Designing a minibinder against a bacterial RibD C-terminal domain protein

The target is a bacterial RibD C-terminal domain protein, and the sequence used here may be just one domain of it. The binding site combines helices and loops, with hydrophobic side chains and exposed backbone flanked by acidic and basic residues.

Target sequence: MKVILVAALSADGLLARDGDDFSMDWTSPEDVKLFVRVTKEAGVIIMGSRTFATTIAAGRRLPGRKMVVYTSKEHIEHERADATEFTSDAPAVVLERLAQEGYKSVALCGGAAVYDMFLQAGLVDEVYISVEPVLFGTGMTLARSGLDIRLKLLETEQLNENTCMMHYEVQR

Starting binder, 67 residues: SEVERRLKEGQPEVARRFQEAHDRAAERVRIFYEEQGEAPDEIDEGLVQLRAFYSRRYNAEMRRVLQ

Co-folded model of the target and the binder:
């Protein structure tokens, strides 16, 4: 099971502004295209409950991809009508279940808590980072304290005049 | 409505910020739907939902500011 972290960051390394944030009002069109391509190739999106709620409220649909949504709510009721699963299981348990369902890779699509959970568990294999031409100064960071993860650069690409992408392999 | 008019009169720069954020997001959301192969009428429906999303956030911000 290959785990791919996909994130867009401000030029000062932040996932989000403080307060209410919706990344589509500051990320580039080319980052949007990258997101769709990577997540369709993976076939599975893993995200936090706040990211999911914002996605739904903003009218974004994610057809053709299984959704796994992390929530701590006791009332995790699941109907597979939209290929959406709600869970509070440990990352390794979720990944084993997905592997048994025949999936070969997953895309982690935020928020910061989901990224941190999988990074802390040592389960991330690759990282795609787009660096957008904005500075926030304060906001949500990608990683929490206690990480010392080494990366090998596989590819970099200038996606447009002002946005660059880095594709890394996580070193163990 | 009278409530909406008073809210808009109190913070015209807040309204401008939210309209600009909505316009940027709408451009990206349209591209998002197009990359996924959505039909034009489905894209339009999604953009209606996005407008409602920003309208709710604007109204919430105005209530906070004008309390």
């Amino acid at each position: 099971m290959k785990v791919i972290l996909v994130a867009a960051l401000s030029a000062d390394g932040l996932l989000a502004r403080d307060g209410d944030d919706f990344s589509m009002d500051w990320t580039s069109p080319e980052d949007v295209k990258l997101f769709v391509r990577v997540t369709k190739e993976a076939g599975v999106i893993i995200m936090g409950s706040r990211t999911f709620a914002t996605t739904i409220a903003a009218g974004r649909r994610l057809p053709g991809r299984k959704m796994v949504v992390y929530t701590s709510k006791e009332h995790i009721e699941h109907e597979r009508a939209d290929a959406t699963e709600f869970t509070s299981d440990a990352p390794a348990v979720v990944l084993e279940r997905l592997a048994q369902e025949g999936y070969k890779s997953v895309a982690l699509c935020g928020g910061a808590a989901v990224y941190d959970m999988f990074l802390q568990a040592g389960l991330v294999d690759e990282v795609y980072i787009s660096v957008e031409p904005v500075l926030f100064g304060t906001g949500m960071t990608l990683a929490r304290s206690g990480l010392d993860i080494r990366l090998k650069l596989l590819e970099t690409e200038q996606l447009n005049e002002n946005t660059c992408m880095m594709h890394y392999e996580v070193q163990r | 409505s009278e409530v909406e008019r008073r809210l808009k009169e109190g913070q015209p720069e807040v309204a401008r910020r939210f309209q600009e954020a909505h316009d940027r997001a709408a451009e990206r959301v349209r591209i998002f739907y197009e990359e996924q192969g959505e039909a034009p009428d489905e894209i339009d429906e999604g953009l209606v939902q996005l407008r409602a999303f920003y309208s709710r956030r604007y109204n919430a911000e105005m209530r906070r500011v004008l309390q």

All structures and binding outcomes described here are computed predictions, and none has been measured experimentally.

The binder starts with two helices against the site. Helix 1 runs from target Phe22, Met24 and Asp25, past the helix carrying Val32 and Val36, to the loop around Arg60 and Arg61. Helix 2 lies against target Asp20, Phe22 and the stretch from Thr54 to Gly59. Each trial makes one replacement in the incumbent, the best design so far, and is judged against it.

1. R57D reverses a charge on binder helix 2, where the arginine rests against target Asp20 and hydrogen bonds to its backbone. The result is a large predicted loss. The variant cannot be placed on the target with confidence, so its contacts are unknown. Repulsion is a plausible cause, since the new carboxylate would face a target loop carrying Asp20 and Asp21.

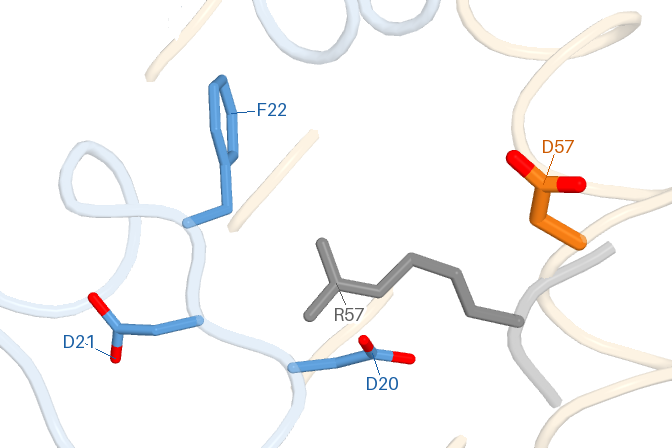
R57D laid onto the earlier design's pose, with the old side chain in gray, the new one in orange, and target Asp20, Asp21 and Phe22 in blue. Each close-up shows one of several predicted models, with close polar atoms joined by dashes; the text goes by what most predictions agree on, which may be fewer bonds.

2. F53I replaces a ring on helix 2 that sits among target Phe22, Thr54, Ala57 and Ala58. Predicted binding is reduced. Isoleucine still touches the alanines but loses Phe22 and Thr54. It is hydrophobic too, so the likely problem is shape: a short, branched side chain cannot span the patch that the ring covers.

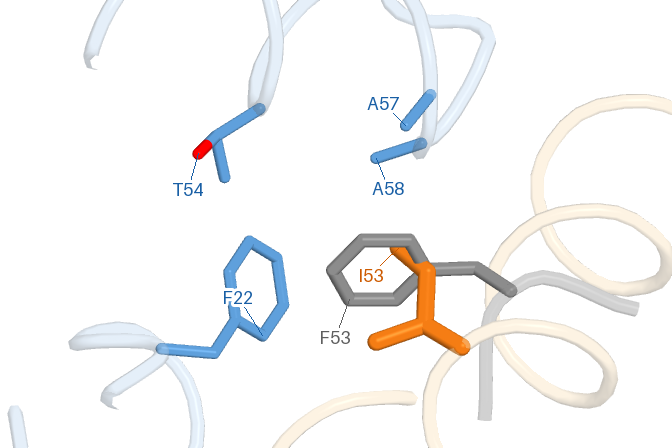
F53I with target Phe22, Thr54, Ala57 and Ala58.

3. A21F puts an aromatic ring on helix 1, where the alanine's methyl group meets target Asp25. Predicted binding falls sharply, and no reliable pose emerges. There is probably too little room for a ring so close to the target loop, though there are no contacts to confirm this.

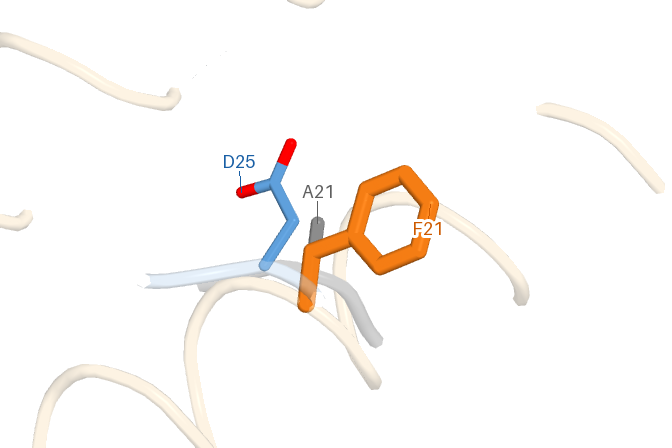
A21F beside target Asp25.

4. F53H offers a smaller, more polar ring to the phenylalanine's partners, target Phe22, Thr54, Ala57 and Ala58. This is expected to reduce affinity. Histidine retains only Ala58, and a new salt bridge from binder Arg57 to target Asp25 does not make up the difference. Aromatic character alone seems insufficient for this largely nonpolar patch.

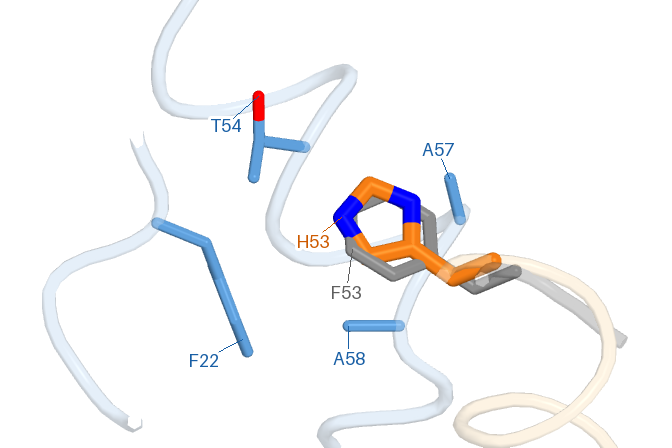
F53H with target Phe22, Thr54, Ala57 and Ala58.

5. R28N shortens a helix 1 side chain that lies across target Met24, Pro29 and Val32 and hydrogen bonds to the backbone of Thr27. Predicted binding is improved, and this variant becomes the incumbent. Asparagine gives up Pro29, keeps the other contacts and adds a hydrogen bond to the backbone of target Met24. A compact amide probably matches this exposed backbone well, with less flexibility to lose than arginine. Elsewhere, binder Tyr54 settles against target Asp25, while binder Arg57 loses its hydrogen bond to target Asp20.

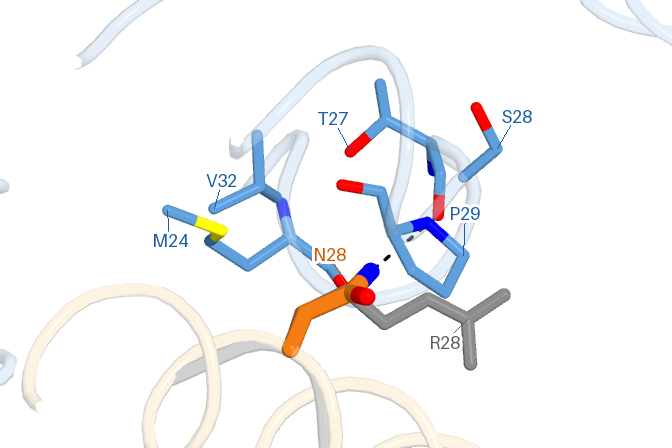
R28N with target Met24, Thr27, Ser28, Pro29 and Val32.

6. I31V trims a carbon from a helix 1 residue touching target Pro29 and Lys33. Predicted binding is essentially unchanged, so the isoleucine stays. Valine keeps both partners and also meets target Val32, while binder Tyr54 loses its packing against target Asp25. Either branched side chain appears adequate here.

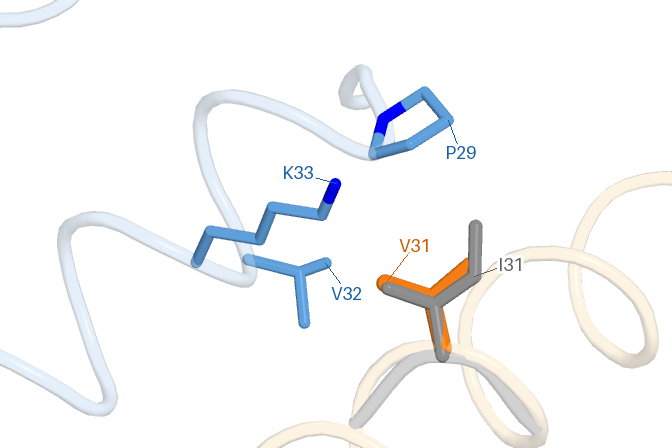
I31V against target Pro29, Val32 and Lys33.

7. R57V puts a small hydrophobic residue in place of the arginine, which in the incumbent simply rests against target Asp20. A large predicted loss follows. Valine touches Asp20 too, so the contacts do not explain the drop. Taken with R57D, it suggests that a long, positively charged side chain matters near this acidic loop even without a steady salt bridge.

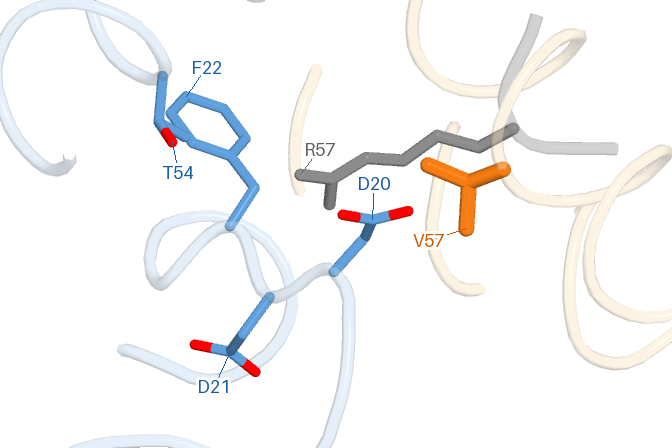
R57V with target Asp20, Asp21, Phe22 and Thr54.

8. A25V enlarges a helix 1 alanine tucked among target Phe22, Met24 and Asp25. The replacement is expected to reduce affinity greatly, and the variant has no dependable bound pose. The likeliest reading is that a methyl group already fills this space, and valine's branches hold the helix away from the loop.

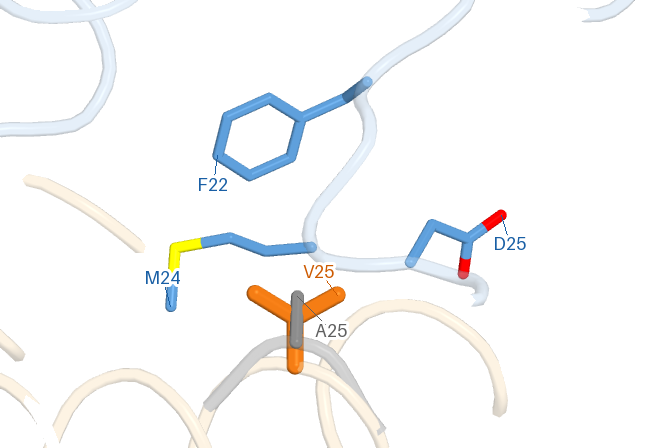
A25V among target Phe22, Met24 and Asp25.

9. F53E brings a carboxylate to the spot where the ring contacts target Phe22, Thr54, Ala57 and Ala58. The outcome is a predicted loss. Glutamate keeps only Ala57 and lies close to the like charge of target Asp20, while binder Val29 and Arg56 also lose contacts. Lost packing and repulsion probably both contribute.

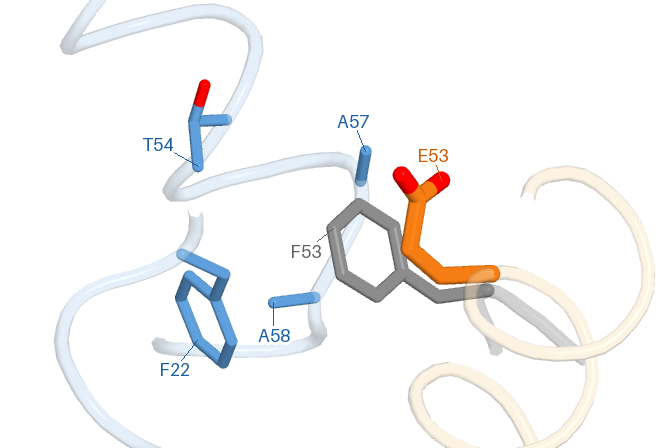
F53E with target Phe22, Thr54, Ala57 and Ala58.

10. E42A removes an acidic side chain from a helix 2 residue whose own backbone hydrogen bonds to target Arg61. Predicted binding stays about level, and the incumbent is retained. Alanine makes the same backbone bond, which likely explains why the glutamate is dispensable.

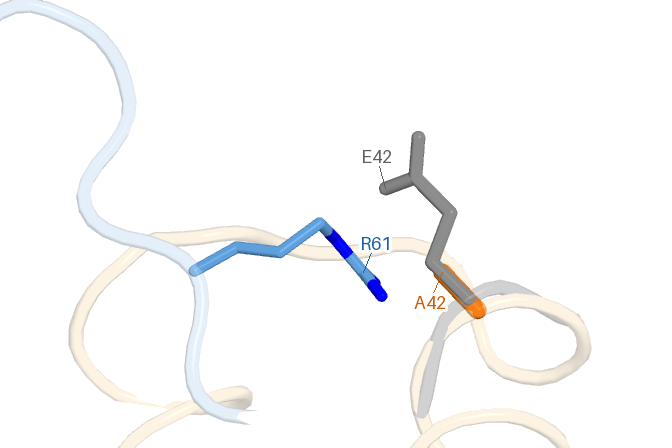
E42A near target Arg61.

11. F53T sets a small, polar side chain where phenylalanine spans target Phe22, Thr54, Ala57 and Ala58. Predicted binding is greatly reduced. Threonine hydrogen bonds to the backbone of target Ala57 but reproduces none of the ring's packing. Other contacts rearrange, with new salt bridges from binder Glu42 to target Arg61 and from binder Arg57 to target Asp20. These polar additions apparently cannot substitute for covering the hydrophobic patch.

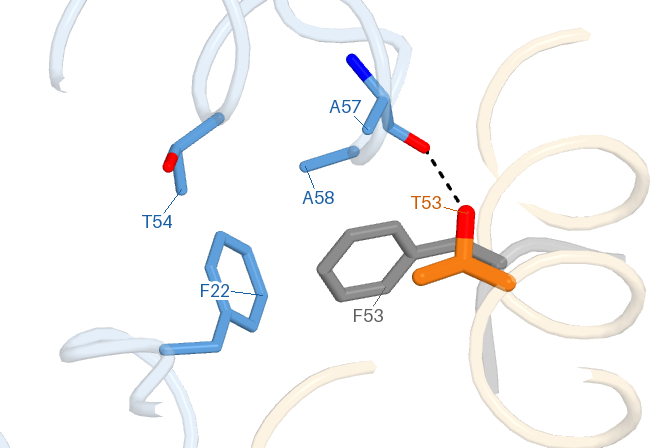
F53T with target Phe22, Thr54, Ala57 and Ala58.

12. V29L lengthens a hydrophobic residue on helix 1 that touches target Met24. It brings a predicted gain and is carried forward with R28N. Leucine keeps Met24 and reaches across to target Gly59 and Arg60. Binder Tyr33 and Gln49 gain hydrogen bonds to target Arg61, although binder Gln36 slips off target Pro63. The extra reach probably fills a gap between the target loops, and leucine also tends to suit a helix better than valine.

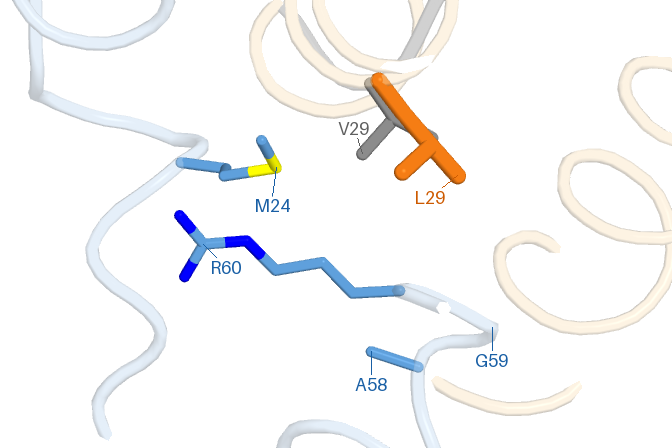
V29L with target Met24, Ala58, Gly59 and Arg60.

13. E38I makes a residue in the binder's connecting loop hydrophobic, at a point where the incumbent's glutamate only grazes target Pro63. There is no appreciable change in predicted binding, and the replacement is not kept. Isoleucine sits more fully against Pro63, but binder Tyr33 and Glu42 lose hydrogen bonding to target Arg61 amid other small shifts. The gains and losses seem to cancel.

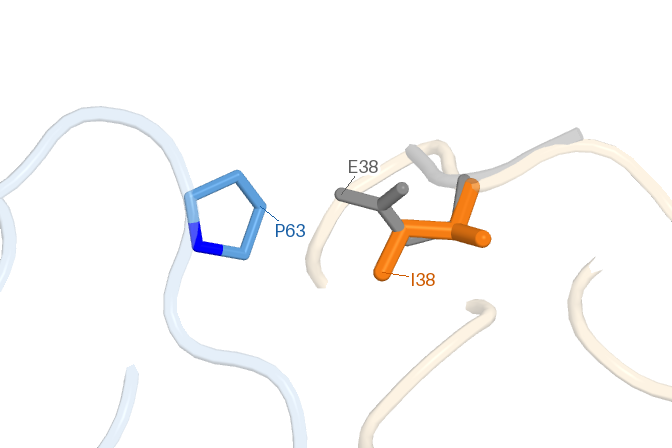
E38I beside target Pro63.

14. R56Q neutralizes a helix 2 arginine that now makes only glancing contact with target Ala57. Predicted binding is effectively unchanged, leaving the incumbent in place. Glutamine finds no lasting partner, while binder Gln49 gains a hydrogen bond to the backbone of target Ile56. Binder position 56 appears to contribute little at this stage.

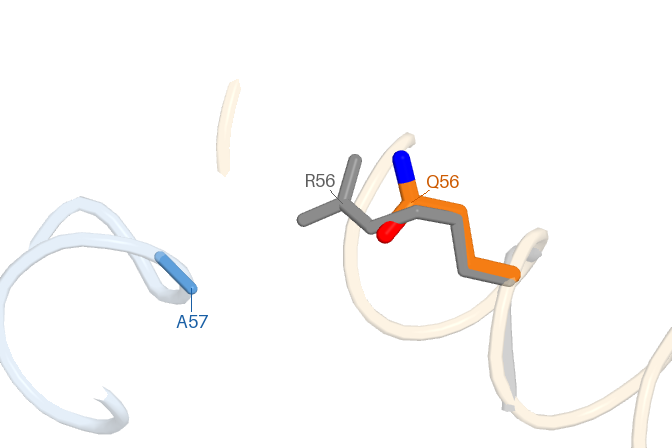
R56Q near target Ala57.

15. G46D adds an acidic side chain where helix 2 just brushes target Ala58, Gly59 and Arg61. Affinity is expected to fall. Aspartate contacts Gly59 and forms a salt bridge with Arg61, but binder Tyr33 and Gln36 lose hydrogen bonds to that arginine, and binder Leu29 loses target Gly59. The new charge pair may come at the cost of a better arrangement around the loop.

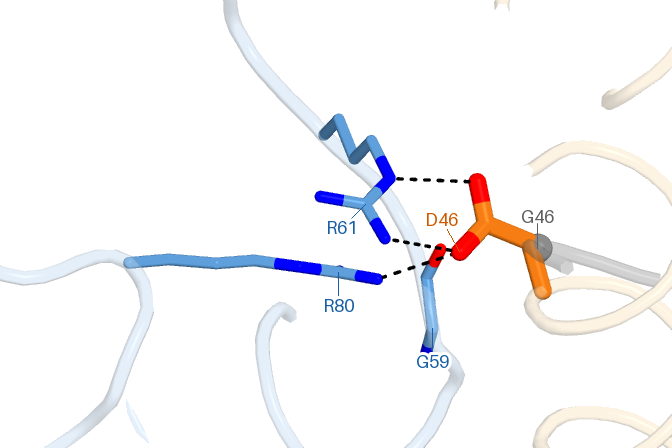
G46D with target Gly59, Arg61 and Arg80.

16. F32E exchanges a ring for a carboxylate on helix 1, where phenylalanine contacts target Met24, Val32, Phe35, Val36, Arg60, Arg61 and Leu62. The replacement is expected to enhance affinity, and it joins R28N and V29L in the incumbent. Glutamate keeps packing against target Met24 and Val32 and forms a salt bridge with Arg60. Binder Gln36 gains contact with target Pro63 and Arg65, while binder Leu29 leaves target Met24 and hydrogen bonds to the backbone of target Arg61 disappear. Pairing with Arg60 plausibly outweighs the considerable packing given up.

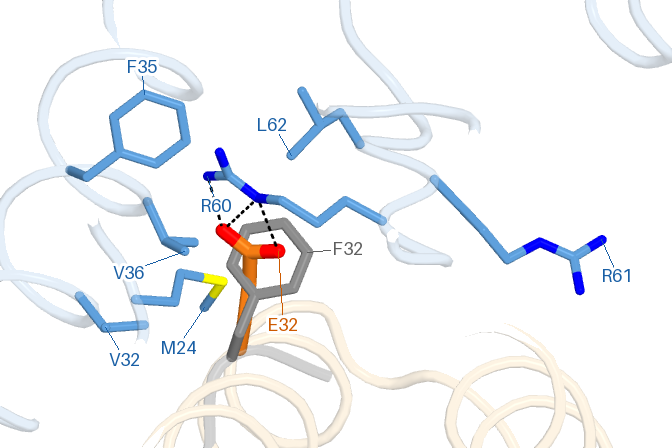
F32E with target Met24, Val32, Phe35, Val36, Arg60, Arg61 and Leu62.

17. E32I puts a branched hydrophobic residue in place of that glutamate, which touches target Met24 and Val32 and pairs with Arg60. The predicted loss is large. Isoleucine contacts target Val32 and Val36 but reaches neither Met24 nor Arg60. It seems to offer neither the charge pairing of glutamate nor the broad coverage of phenylalanine.

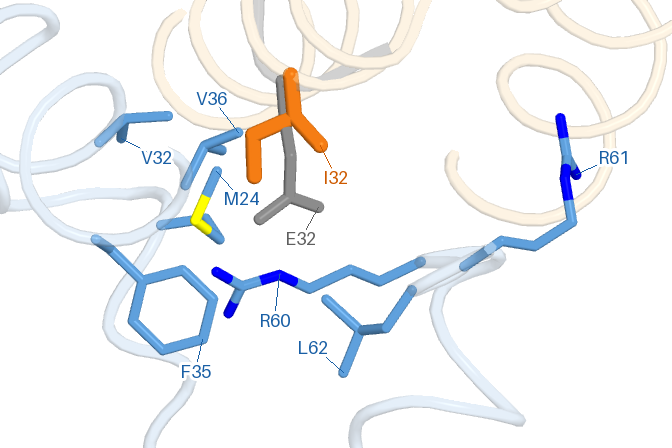
E32I with target Met24, Val32, Phe35, Val36, Arg60, Arg61 and Leu62.

18. Q36P alters the end of helix 1, where glutamine lies against target Val36, Lys40, Pro63 and Arg65 and hydrogen bonds to that arginine. Predicted binding is reduced. Proline retains target Val36 and Lys40 but loses Pro63 and Arg65. Its short reach and lack of a polar side chain are likely responsible, and it may also strain the last helical turn.

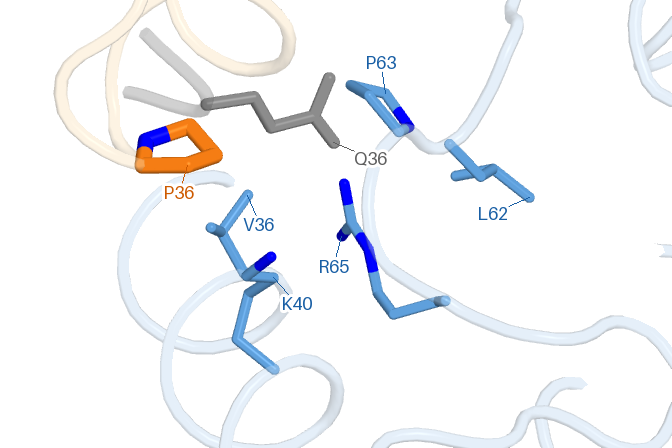
Q36P with target Val36, Lys40, Leu62, Pro63 and Arg65.

19. D23E lengthens an acidic residue on helix 1 that has no persistent contact with the target. Predicted binding remains much the same, and the incumbent stands. Glutamate does not engage the target either, as one would expect of a conservative replacement outside the interface.

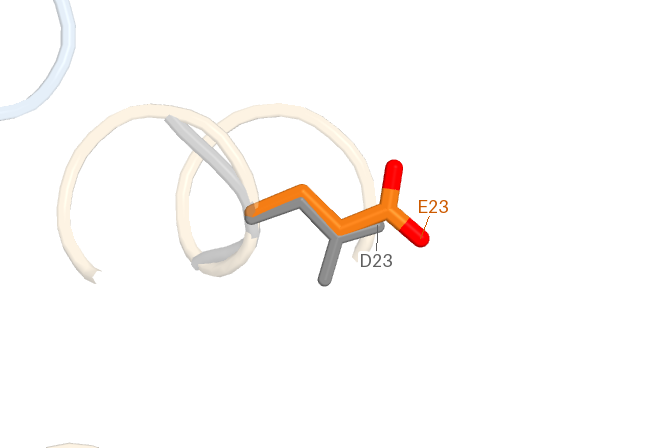
D23E, with no target residue close enough to be drawn.

The best design overall is the one from trial 16, carrying R28N, V29L and F32E. It shows a large predicted gain over the starting binder, and its interface is modelled with confidence.

Final binder sequence: SEVERRLKEGQPEVARRFQEAHDRAAENLRIEYEEQGEAPDEIDEGLVQLRAFYSRRYNAEMRRVLQ

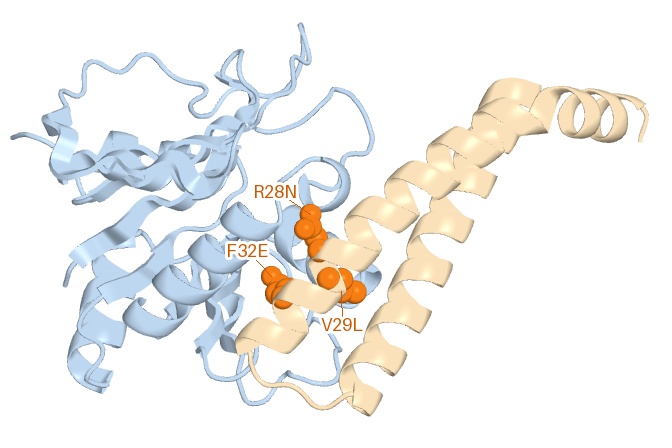
The final complex, with the target in pale blue, the binder in pale orange and the side chains that differ from the start as orange spheres.

On helix 1, the predictions favor small residues facing the target loop around Asp25, namely alanine at binder positions 21 and 25. Further along, they favor asparagine at 28 to hydrogen bond with target backbone, leucine at 29 to reach target Gly59 and Arg60, glutamate at 32 to pair with that arginine, and glutamine at 36 to reach target Arg65. On helix 2, they favor a large hydrophobic ring at 53, where phenylalanine outperforms every alternative tried, and arginine at 57 beside the acidic target loop. Binder Arg24, Tyr33 and Tyr54 also supply hydrogen bonds in the final model, but no trial tests them.

Binder positions 23, 31, 38, 42 and 56 each tolerate the one replacement tried. The predictions argue against added bulk at 21 or 25, smaller or polar residues at 53, aspartate or valine at 57, isoleucine at 32, proline at 36 and aspartate at 46. An acidic residue is therefore favored only in the proper setting: it helps predicted binding opposite target Arg60, but hurts where it faces target Asp20 or appears to unsettle the hydrogen bonds around target Arg61.